# Fitting a nanobody to a DUF4440 domain-containing protein

How can one binder satisfy a surface where greasy and polar groups sit side by side? This site on a DUF4440 domain-containing protein combines a helix bearing threonine, isoleucine and histidine, a strand running from leucine and methionine into asparagines, and loops carrying lysines. Covering the hydrophobic parts risks burying polar neighbours without a partner.

Target sequence: MRLLLLVTASLLASRALSQTPTAPPPPPAPVDIVKLEQNLWTTMAEGDFAAVHALFTPDFIQVDKHIQALDTLLITLKHCKLESYELRDLQVRILTPDSALTAYHVVNTFNCGTSDKPSLMNNDNNSVTVWVRQPKSGSWLAQAHTETPAKP

Starting nanobody (VHH): QVQLQESGGGSVQPGGSLTLSCAASGYTNSIFVMGWFRQAPGKENEGVAAIVLGDGSTTYADSVKGRFTISRDNAKDTVYLRMNSLKPEDTAIYYCASGRIFLLKPEYFDYWGQGTQVTVSS

Computed backbone of the complex, before any changes:
């Protein structure tokens, strides 16, 4: 009749060891999604495409008239300089503790030529960017970006 | 509206040469990439060559490298395809196209010309 008590004592010890209290993880530091969006545009304007690449998830897509993977977008943009941009009416929606989106109106100019023979691409878009926190690094990266002409 | 007009097609013997031209008109200040595509009977539309108008960067299909040269004259809003050492398999309708994405895939080109026939036969 005493053998059952020894077995239950072993199981209780195993459960006690498996339930060693760990401190709950600290709450995530507040993320400034507005600054994430502003830094994306500043980094684009600086023209360091390695730095630009690092702001996006590997599975990033851009949706405009086309659906483009990151490498498709960047192989094209490497031939251009972002000469001006303005973000207007920037709004943030927190979707989860690890995801957010921005929505804004952007007016920008790319020069895909030279200063002597400019090839200007003027854009006037409503845009969304989806930002996600990476599980391992904790960094926030852009996973999706949309561009829709603001005027017909 | 961007409009594209091809010219320079025709018939040649194997080993011959042709130069195609594509003149762009309309609202061309937003054109970034121009390219050439071709479609042979019963085949899919295939990218041939493309050029970034601003910096002159080029890309070619493997089947035409070393034989075809794409070039631009931005003062005339015109792109050329010089085709040398032509083979019977180069026989196709050749289309000029323009867009904003520098890849030889037809889905990335937004404006298209009517096409010009190139025939290579003995």
């Amino acid at each position: 009749m005493r053998l059952l008590l020894l077995v239950t004592a072993s199981l209780l010890a195993s459960r006690a060891l498996s339930q060693t209290p760990t401190a709950p993880p600290p709450p995530p530091a507040p993320v400034d999604i507005v600054k994430l969006e502003q830094n994306l545009w500043t980094t684009m304007a600086e023209g360091d495409f390695a730095a630009v690449h690092a702001l996006f998830t590997p599975d990033f897509i851009q949706v405009d008239k086309h659906i483009q993977a990151l490498d498709t977008l960047l192989i094209t943009l490497k031939h251009c300089k972002l000469e001006s941009y303005e973000l207007r009416d920037l709004q943030v929606r927190i979707l989860t503790p690890d995801s957010a989106l921005t929505a804004y109106h952007v007016v920008n100019t790319f020069n895909c030529g030279t200063s002597d023979k400019p090839s200007l691409m003027n854009n006037d878009n409503n845009s969304v960017t989806v930002w996600v926190r990476q599980p391992k690094s904790g960094s926030w990266l852009a996973q999706a970006h949309t561009e829709t002409p603001a005027k017909p | 509206q961007v409009q594209l007009q091809e010219s320079g097609g025709g018939s040649v013997q194997p080993g011959g040469s042709l130069t195609l031209s594509c003149a762009a008109s309309g609202y061309t200040n937003s054109i970034f990439v121009m390219g050439w595509f071709r479609q042979a009977p019963g085949k899919e539309n295939e990218g041939v060559a493309a050029i970034v108008l601003g910096d002159g960067s080029t890309t070619y299909a493997d089947s035409v490298k070393g034989r075809f040269t794409i070039s631009r004259d931005n003062a005339k809003d015109t792109v050329y395809l010089r085709m040398n050492s032509l083979k019977p398999e180069d026989t196709a309708i050749y289309y000029c196209a323009s867009g904003r994405i520098f890849l030889l895939k037809p889905e990335y080109f937004d404006y298209w010309g009517q096409g010009t026939q190139v025939t290579v036969s003995s």

The structures and outcomes here are all predictions, with no measured affinities behind them. Residues are numbered sequentially along each chain, not by an antibody scheme. Every substitution is in the nanobody, and each variant is compared with the baseline, the best design so far. Only a gain is carried forward.

## S57→T/I101→F

Problem: What does extra bulk do at CDR2 position 57 and CDR3 position 101?

Solution: It brings a predicted loss. T57 lies against target H79, which serine only grazes. However, I101 contacts target H66 and Q68, whereas F101 keeps only Q68, so the rigid ring may fit less well.

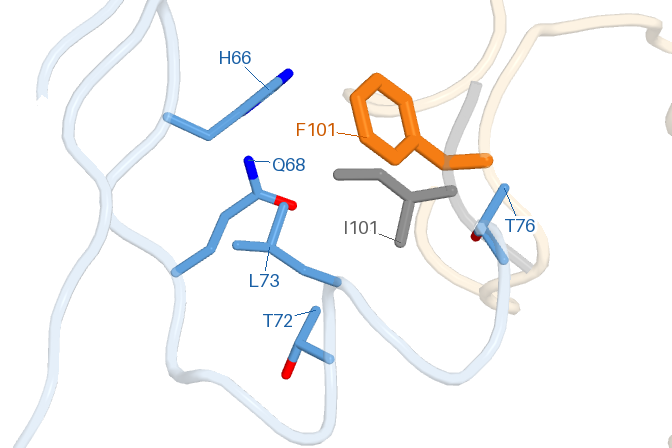
I101→F near target H66, Q68, T72, L73 and T76, with the old side chain gray, the new one orange and target residues blue. Dashes in these pictures mark polar contacts in a single prediction; the text goes by what most predictions agree on, which may be fewer bonds.

## S57→A/R100→F

Problem: How does the starting design fare with nonpolar replacements in CDR2 and CDR3?

Solution: A predicted gain makes this the baseline. A57, like serine, just brushes target H79. F100 retains arginine's contact with target M121 but gives up its hydrogen bond to N123. An aromatic ring can suit methionine, but no added contact explains the improvement.

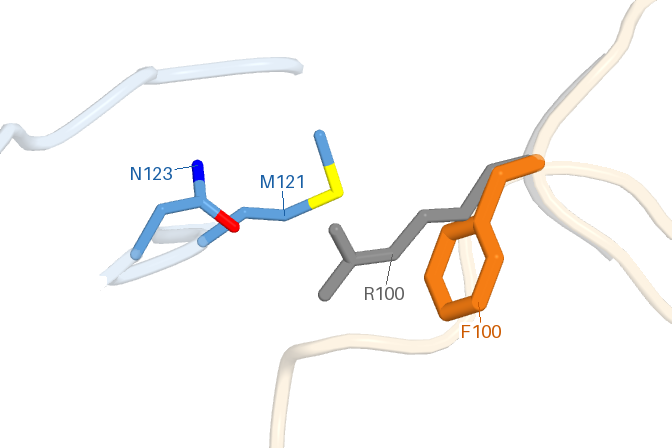
R100→F beside target M121 and N123.

## N29→V/F100→R/F102→H

Problem: What if CDR1 gains a valine while two CDR3 phenylalanines become polar?

Solution: The result is a large predicted loss, with no reliable binding geometry. In the baseline, N29's backbone bonds to target S119, F100 meets M121, and F102 touches H79 while bonding through its backbone to T76. Which change matters is unclear.

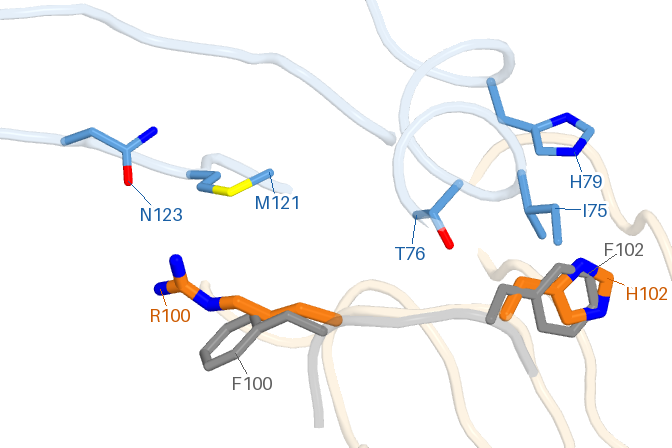
F102→H and F100→R with target I75, T76, H79, M121 and N123.

## F32→I/F100→R/F102→H

Problem: What if those CDR3 substitutions instead accompany a smaller residue at CDR1 position 32?

Solution: This is a predicted gain and the new baseline. F32 touches target T76, H79, C80 and C112; I32 keeps C112 and turns to S119, L120 and M121. R100 still covers target M121 and adds hydrogen bonds to N123 and the N122 backbone. H102 trades target H79 for I75 and T76, keeping the backbone bond to T76 and adding one through its side chain.

Elsewhere, N29 pairs backbones with target L120, A57 settles against H79, and framework D77 forms a salt bridge with K117. I101 withdraws from target H66 and Q68, and D110 loses a hydrogen bond to H66. The previous variant shares both CDR3 substitutions, so their effect seems to depend on CDR1.

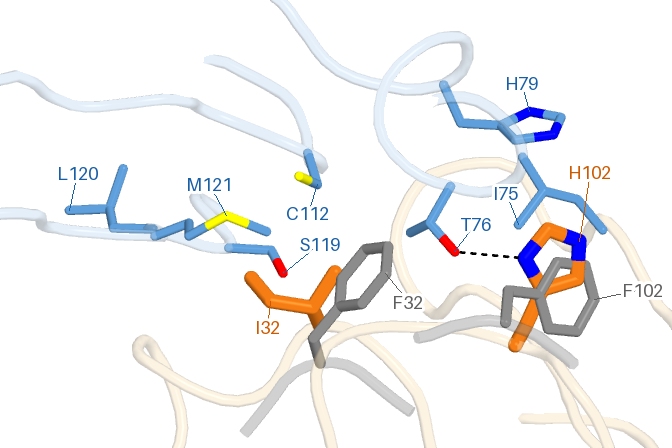
F32→I and F102→H with target I75, T76, H79, C112, S119, L120 and M121.

## V52→F/I101→L

Problem: What follows from a ring at CDR2 position 52 and an isomer swap in CDR3?

Solution: A large loss is predicted. F52 adds target T76 to valine's H79 contact, and position 101 remains peripheral. Although R100 gains a backbone bond to T76, H102 loses its side-chain bond and close fit there, and A57 leaves H79. The ring may crowd its neighbours off the helix.

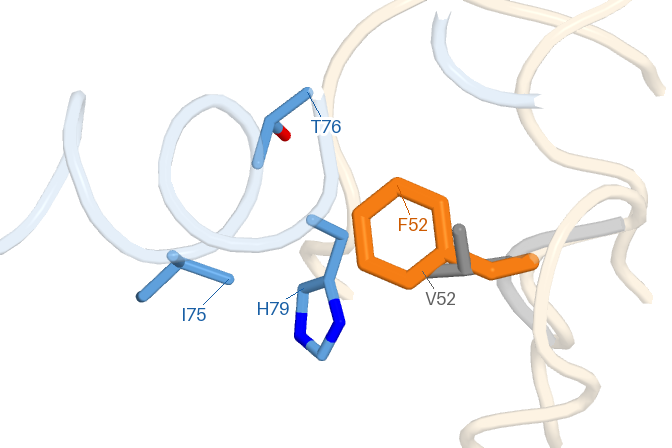
V52→F beside target I75, T76 and H79.

## R100→Q/I101→V/D110→L

Problem: How does CDR3 respond to losing two charges and shortening position 101?

Solution: It suffers a large predicted loss. Q100 keeps target M121 but neither bond to N122 or N123, and L110 cannot replace aspartate's salt bridge with K65. E107 also loses its backbone bond to target H66. V101 stays marginal, so the missing polar links are the likelier cause.

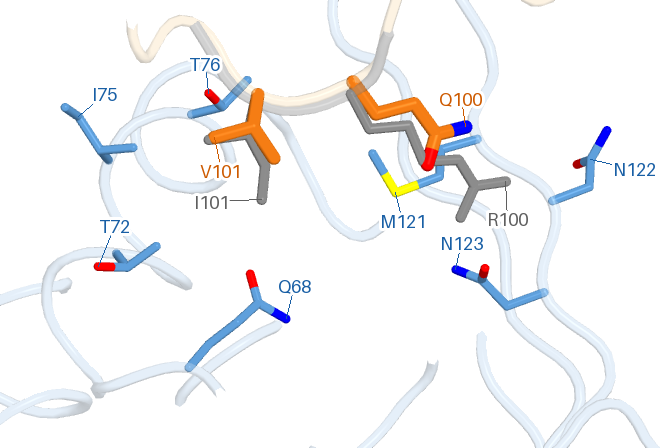
R100→Q and I101→V with target Q68, T72, I75, T76, M121, N122 and N123.

## H102→Y/D110→N

Problem: What about a larger ring and a neutral amide in CDR3?

Solution: Together they give a predicted loss. Y102 keeps the backbone bond to target T76 but exchanges histidine's side-chain contacts for H79, which A57 leaves. N110 only skims target K65, lacking the charge for a salt bridge. A new R100 backbone bond to T76 apparently does not compensate.

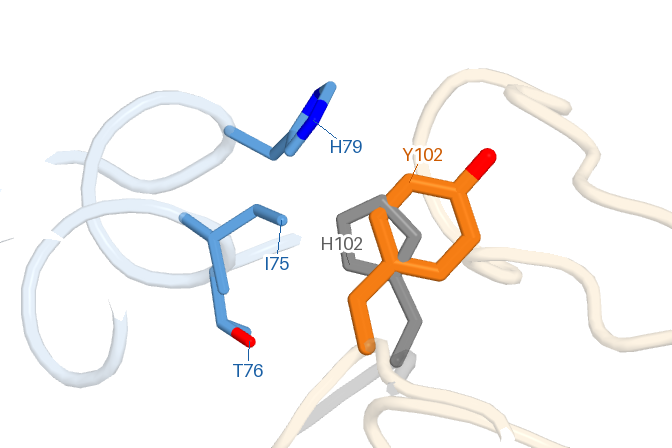
H102→Y near target I75, T76 and H79.

## R100→N/I101→Q

Problem: How do neighbouring amides perform in CDR3?

Solution: The pair yields a predicted loss. Q101 turns a glancing contact into a hydrogen bond with target Q68. N100 still touches target M121 but drops both bonds to N122 and N123, probably because it lacks arginine's reach.

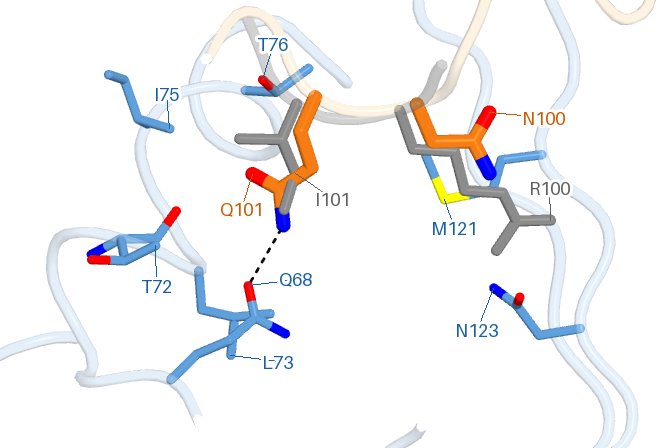
I101→Q and R100→N with target Q68, T72, L73, I75, T76, M121 and N123.

## S30→T/G54→I/I101→V

Problem: What happens with a β-branched substitution in each CDR?

Solution: A large predicted loss follows, and the nanobody cannot be placed reliably. All three original residues touch the target lightly: S30 at L120, G54 at C112 and G113, and I101 at Q68 and the helix. Glycine's small size or flexibility may matter, though this is not isolated.

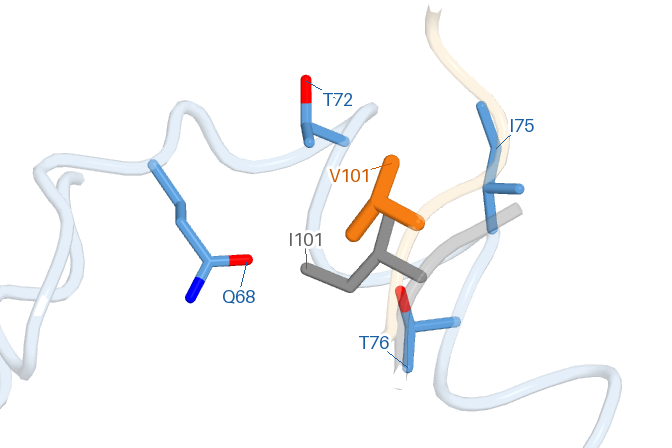
I101→V near target Q68, T72, I75 and T76.

## L103→M/E107→W

Problem: How do methionine and tryptophan fare further along CDR3?

Solution: They produce a large predicted loss and an uncertain complex. In the baseline, L103 makes a hydrophobic contact with target I75, while E107 rests against H66 and bonds to it through the backbone. Tryptophan may be too bulky there.

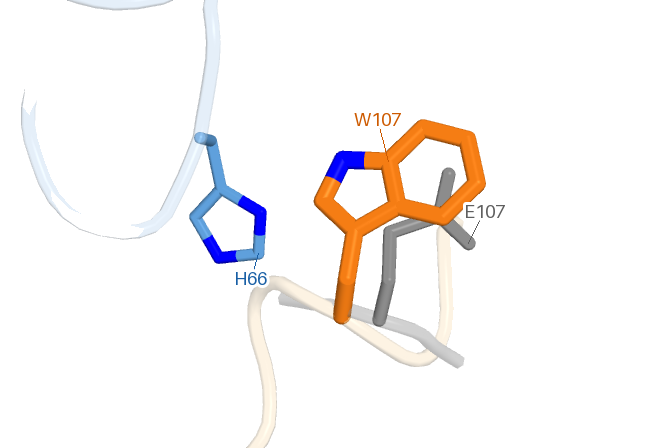
E107→W beside target H66, with the variant laid onto the earlier design's pose.

## N29→D/A57→Y/H102→Y

Problem: What do an acid in CDR1 and tyrosines in CDR2 and CDR3 bring?

Solution: The predicted loss is large, leaving no trustworthy arrangement. The baseline has N29 paired with the backbone of target L120, A57 against H79, and H102 on I75 and T76. Since Y102 earlier leans toward H79, the tyrosines might compete for space.

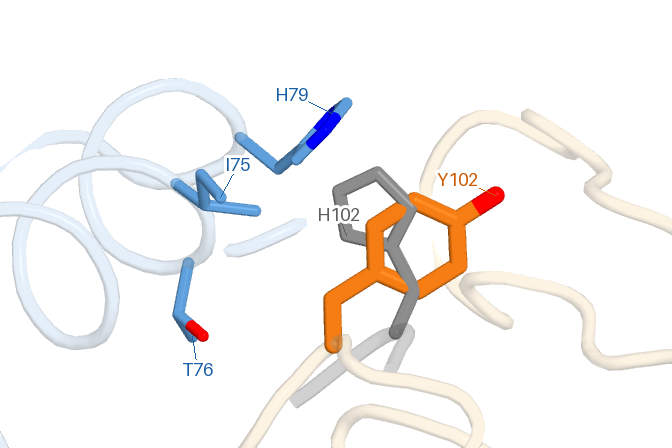
H102→Y with target I75, T76 and H79.

## N29→V/L53→I/I101→V

Problem: What comes of one aliphatic substitution in each CDR?

Solution: The variant earns a predicted gain and becomes the baseline. V29 keeps the backbone bond with target L120 and adds hydrophobic contact with P118 and L120. Position 53 has no consistent target contact either way, and 101 stays peripheral. V29 is the plausible contributor, although its earlier appearance in a loss suggests that context matters.

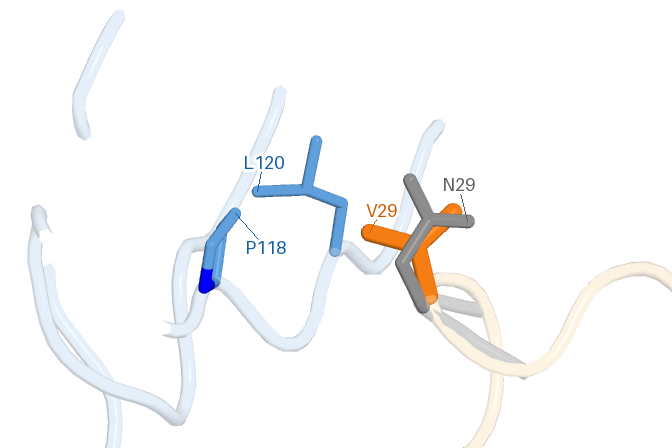
N29→V beside target P118 and L120.

## S30→K/D55→E/L103→V

Problem: What if side chains lengthen in CDR1 and CDR2 while one shortens in CDR3?

Solution: The balance is a predicted loss. K30 grazes target L120 as serine does, and E55 preserves aspartate's contact and hydrogen bond with H79. V103 keeps target I75 but no longer reaches T72, which may account for the decline.

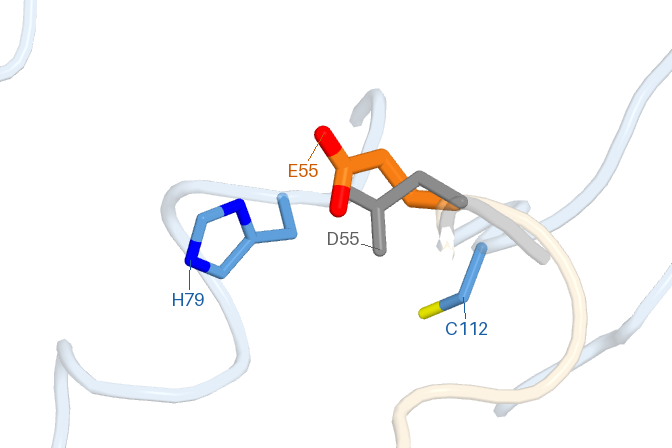
D55→E near target H79 and C112.

## I32→H/R100→T/D110→A

Problem: How does the interface take a polar ring in CDR1 and two small, neutral residues in CDR3?

Solution: With a large predicted loss, it has no dependable structure. The changes remove I32 from its largely nonpolar patch around target C112, L120 and M121, R100 from N122 and N123, and D110 from K65. Any of these could contribute.

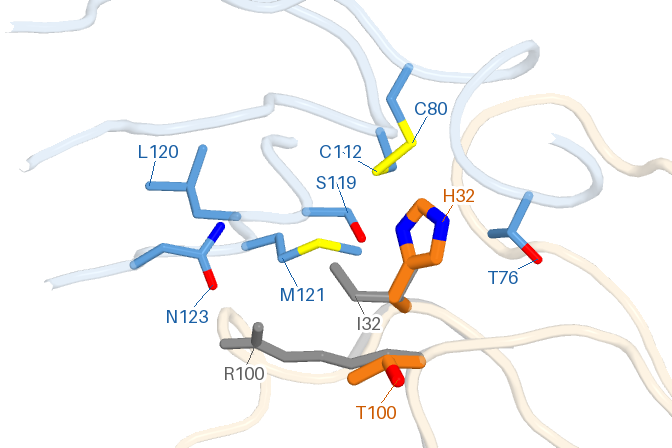
I32→H and R100→T with target T76, C80, C112, S119, L120, M121 and N123, the variant laid onto the earlier design's pose.

## G54→T/H102→I/E107→S

Problem: What results from threonine in CDR2 with isoleucine and serine in CDR3?

Solution: Another large loss is predicted, with the binding mode unresolved. Isoleucine cannot make histidine's side-chain bond to target T76, serine offers H66 less surface than glutamate, and threonine adds bulk near C112 and G113. Their effects cannot be separated.

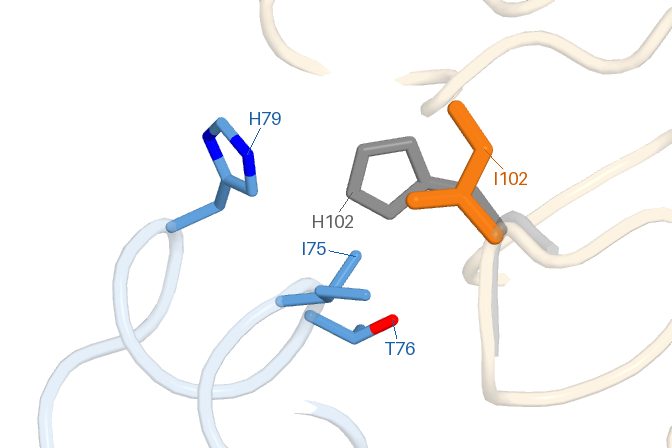
H102→I near target I75, T76 and H79.

## What this target wants from a binder

The best design carries N29→V/F32→I/L53→I/S57→A/I101→V/F102→H, with arginine restored at 100. It shows a large predicted gain over the start, and its interface is modelled with confidence.

Final sequence: QVQLQESGGGSVQPGGSLTLSCAASGYTVSIIVMGWFRQAPGKENEGVAAIVIGDGATTYADSVKGRFTISRDNAKDTVYLRMNSLKPEDTAIYYCASGRVHLLKPEYFDYWGQGTQVTVSS

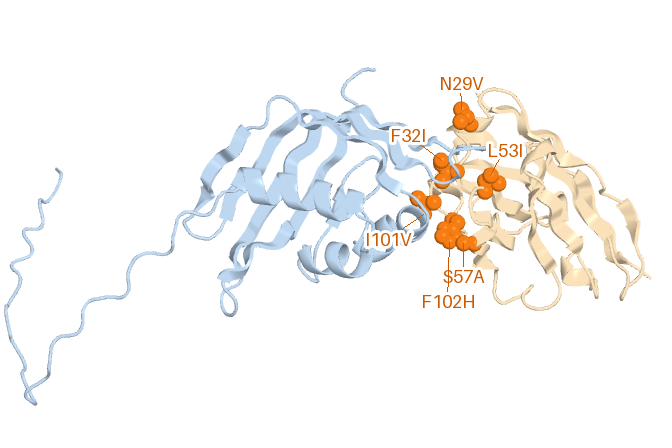
The final complex, with the target pale blue, the binder pale orange and side chains that differ from the start as orange spheres.

Along the target's strand and adjoining loops, the predictions favor branched hydrophobic residues: V29 against P118 and L120, and I32 against C112, L120 and M121, supported by backbone bonds from binder positions 29 and 31. R100 covers target M121 while reaching N122 and N123, though phenylalanine also appears there in a predicted gain.

On the target's helix, they favor H102 bonding to T76, L103 spanning T72 and I75, and compact V52, D55 and A57 around H79. At the edges, acidic D110 and D77 pair with target K65 and K117, framework N74 also meets K117, and E107 and Y108 rest against H66.

The predictions argue against extra bulk at binder positions 52, 54, 57 and 107, shorter polar residues at 100, replacing H102, and neutralizing D110. Because every variant combines substitutions, these preferences remain inferences about each position.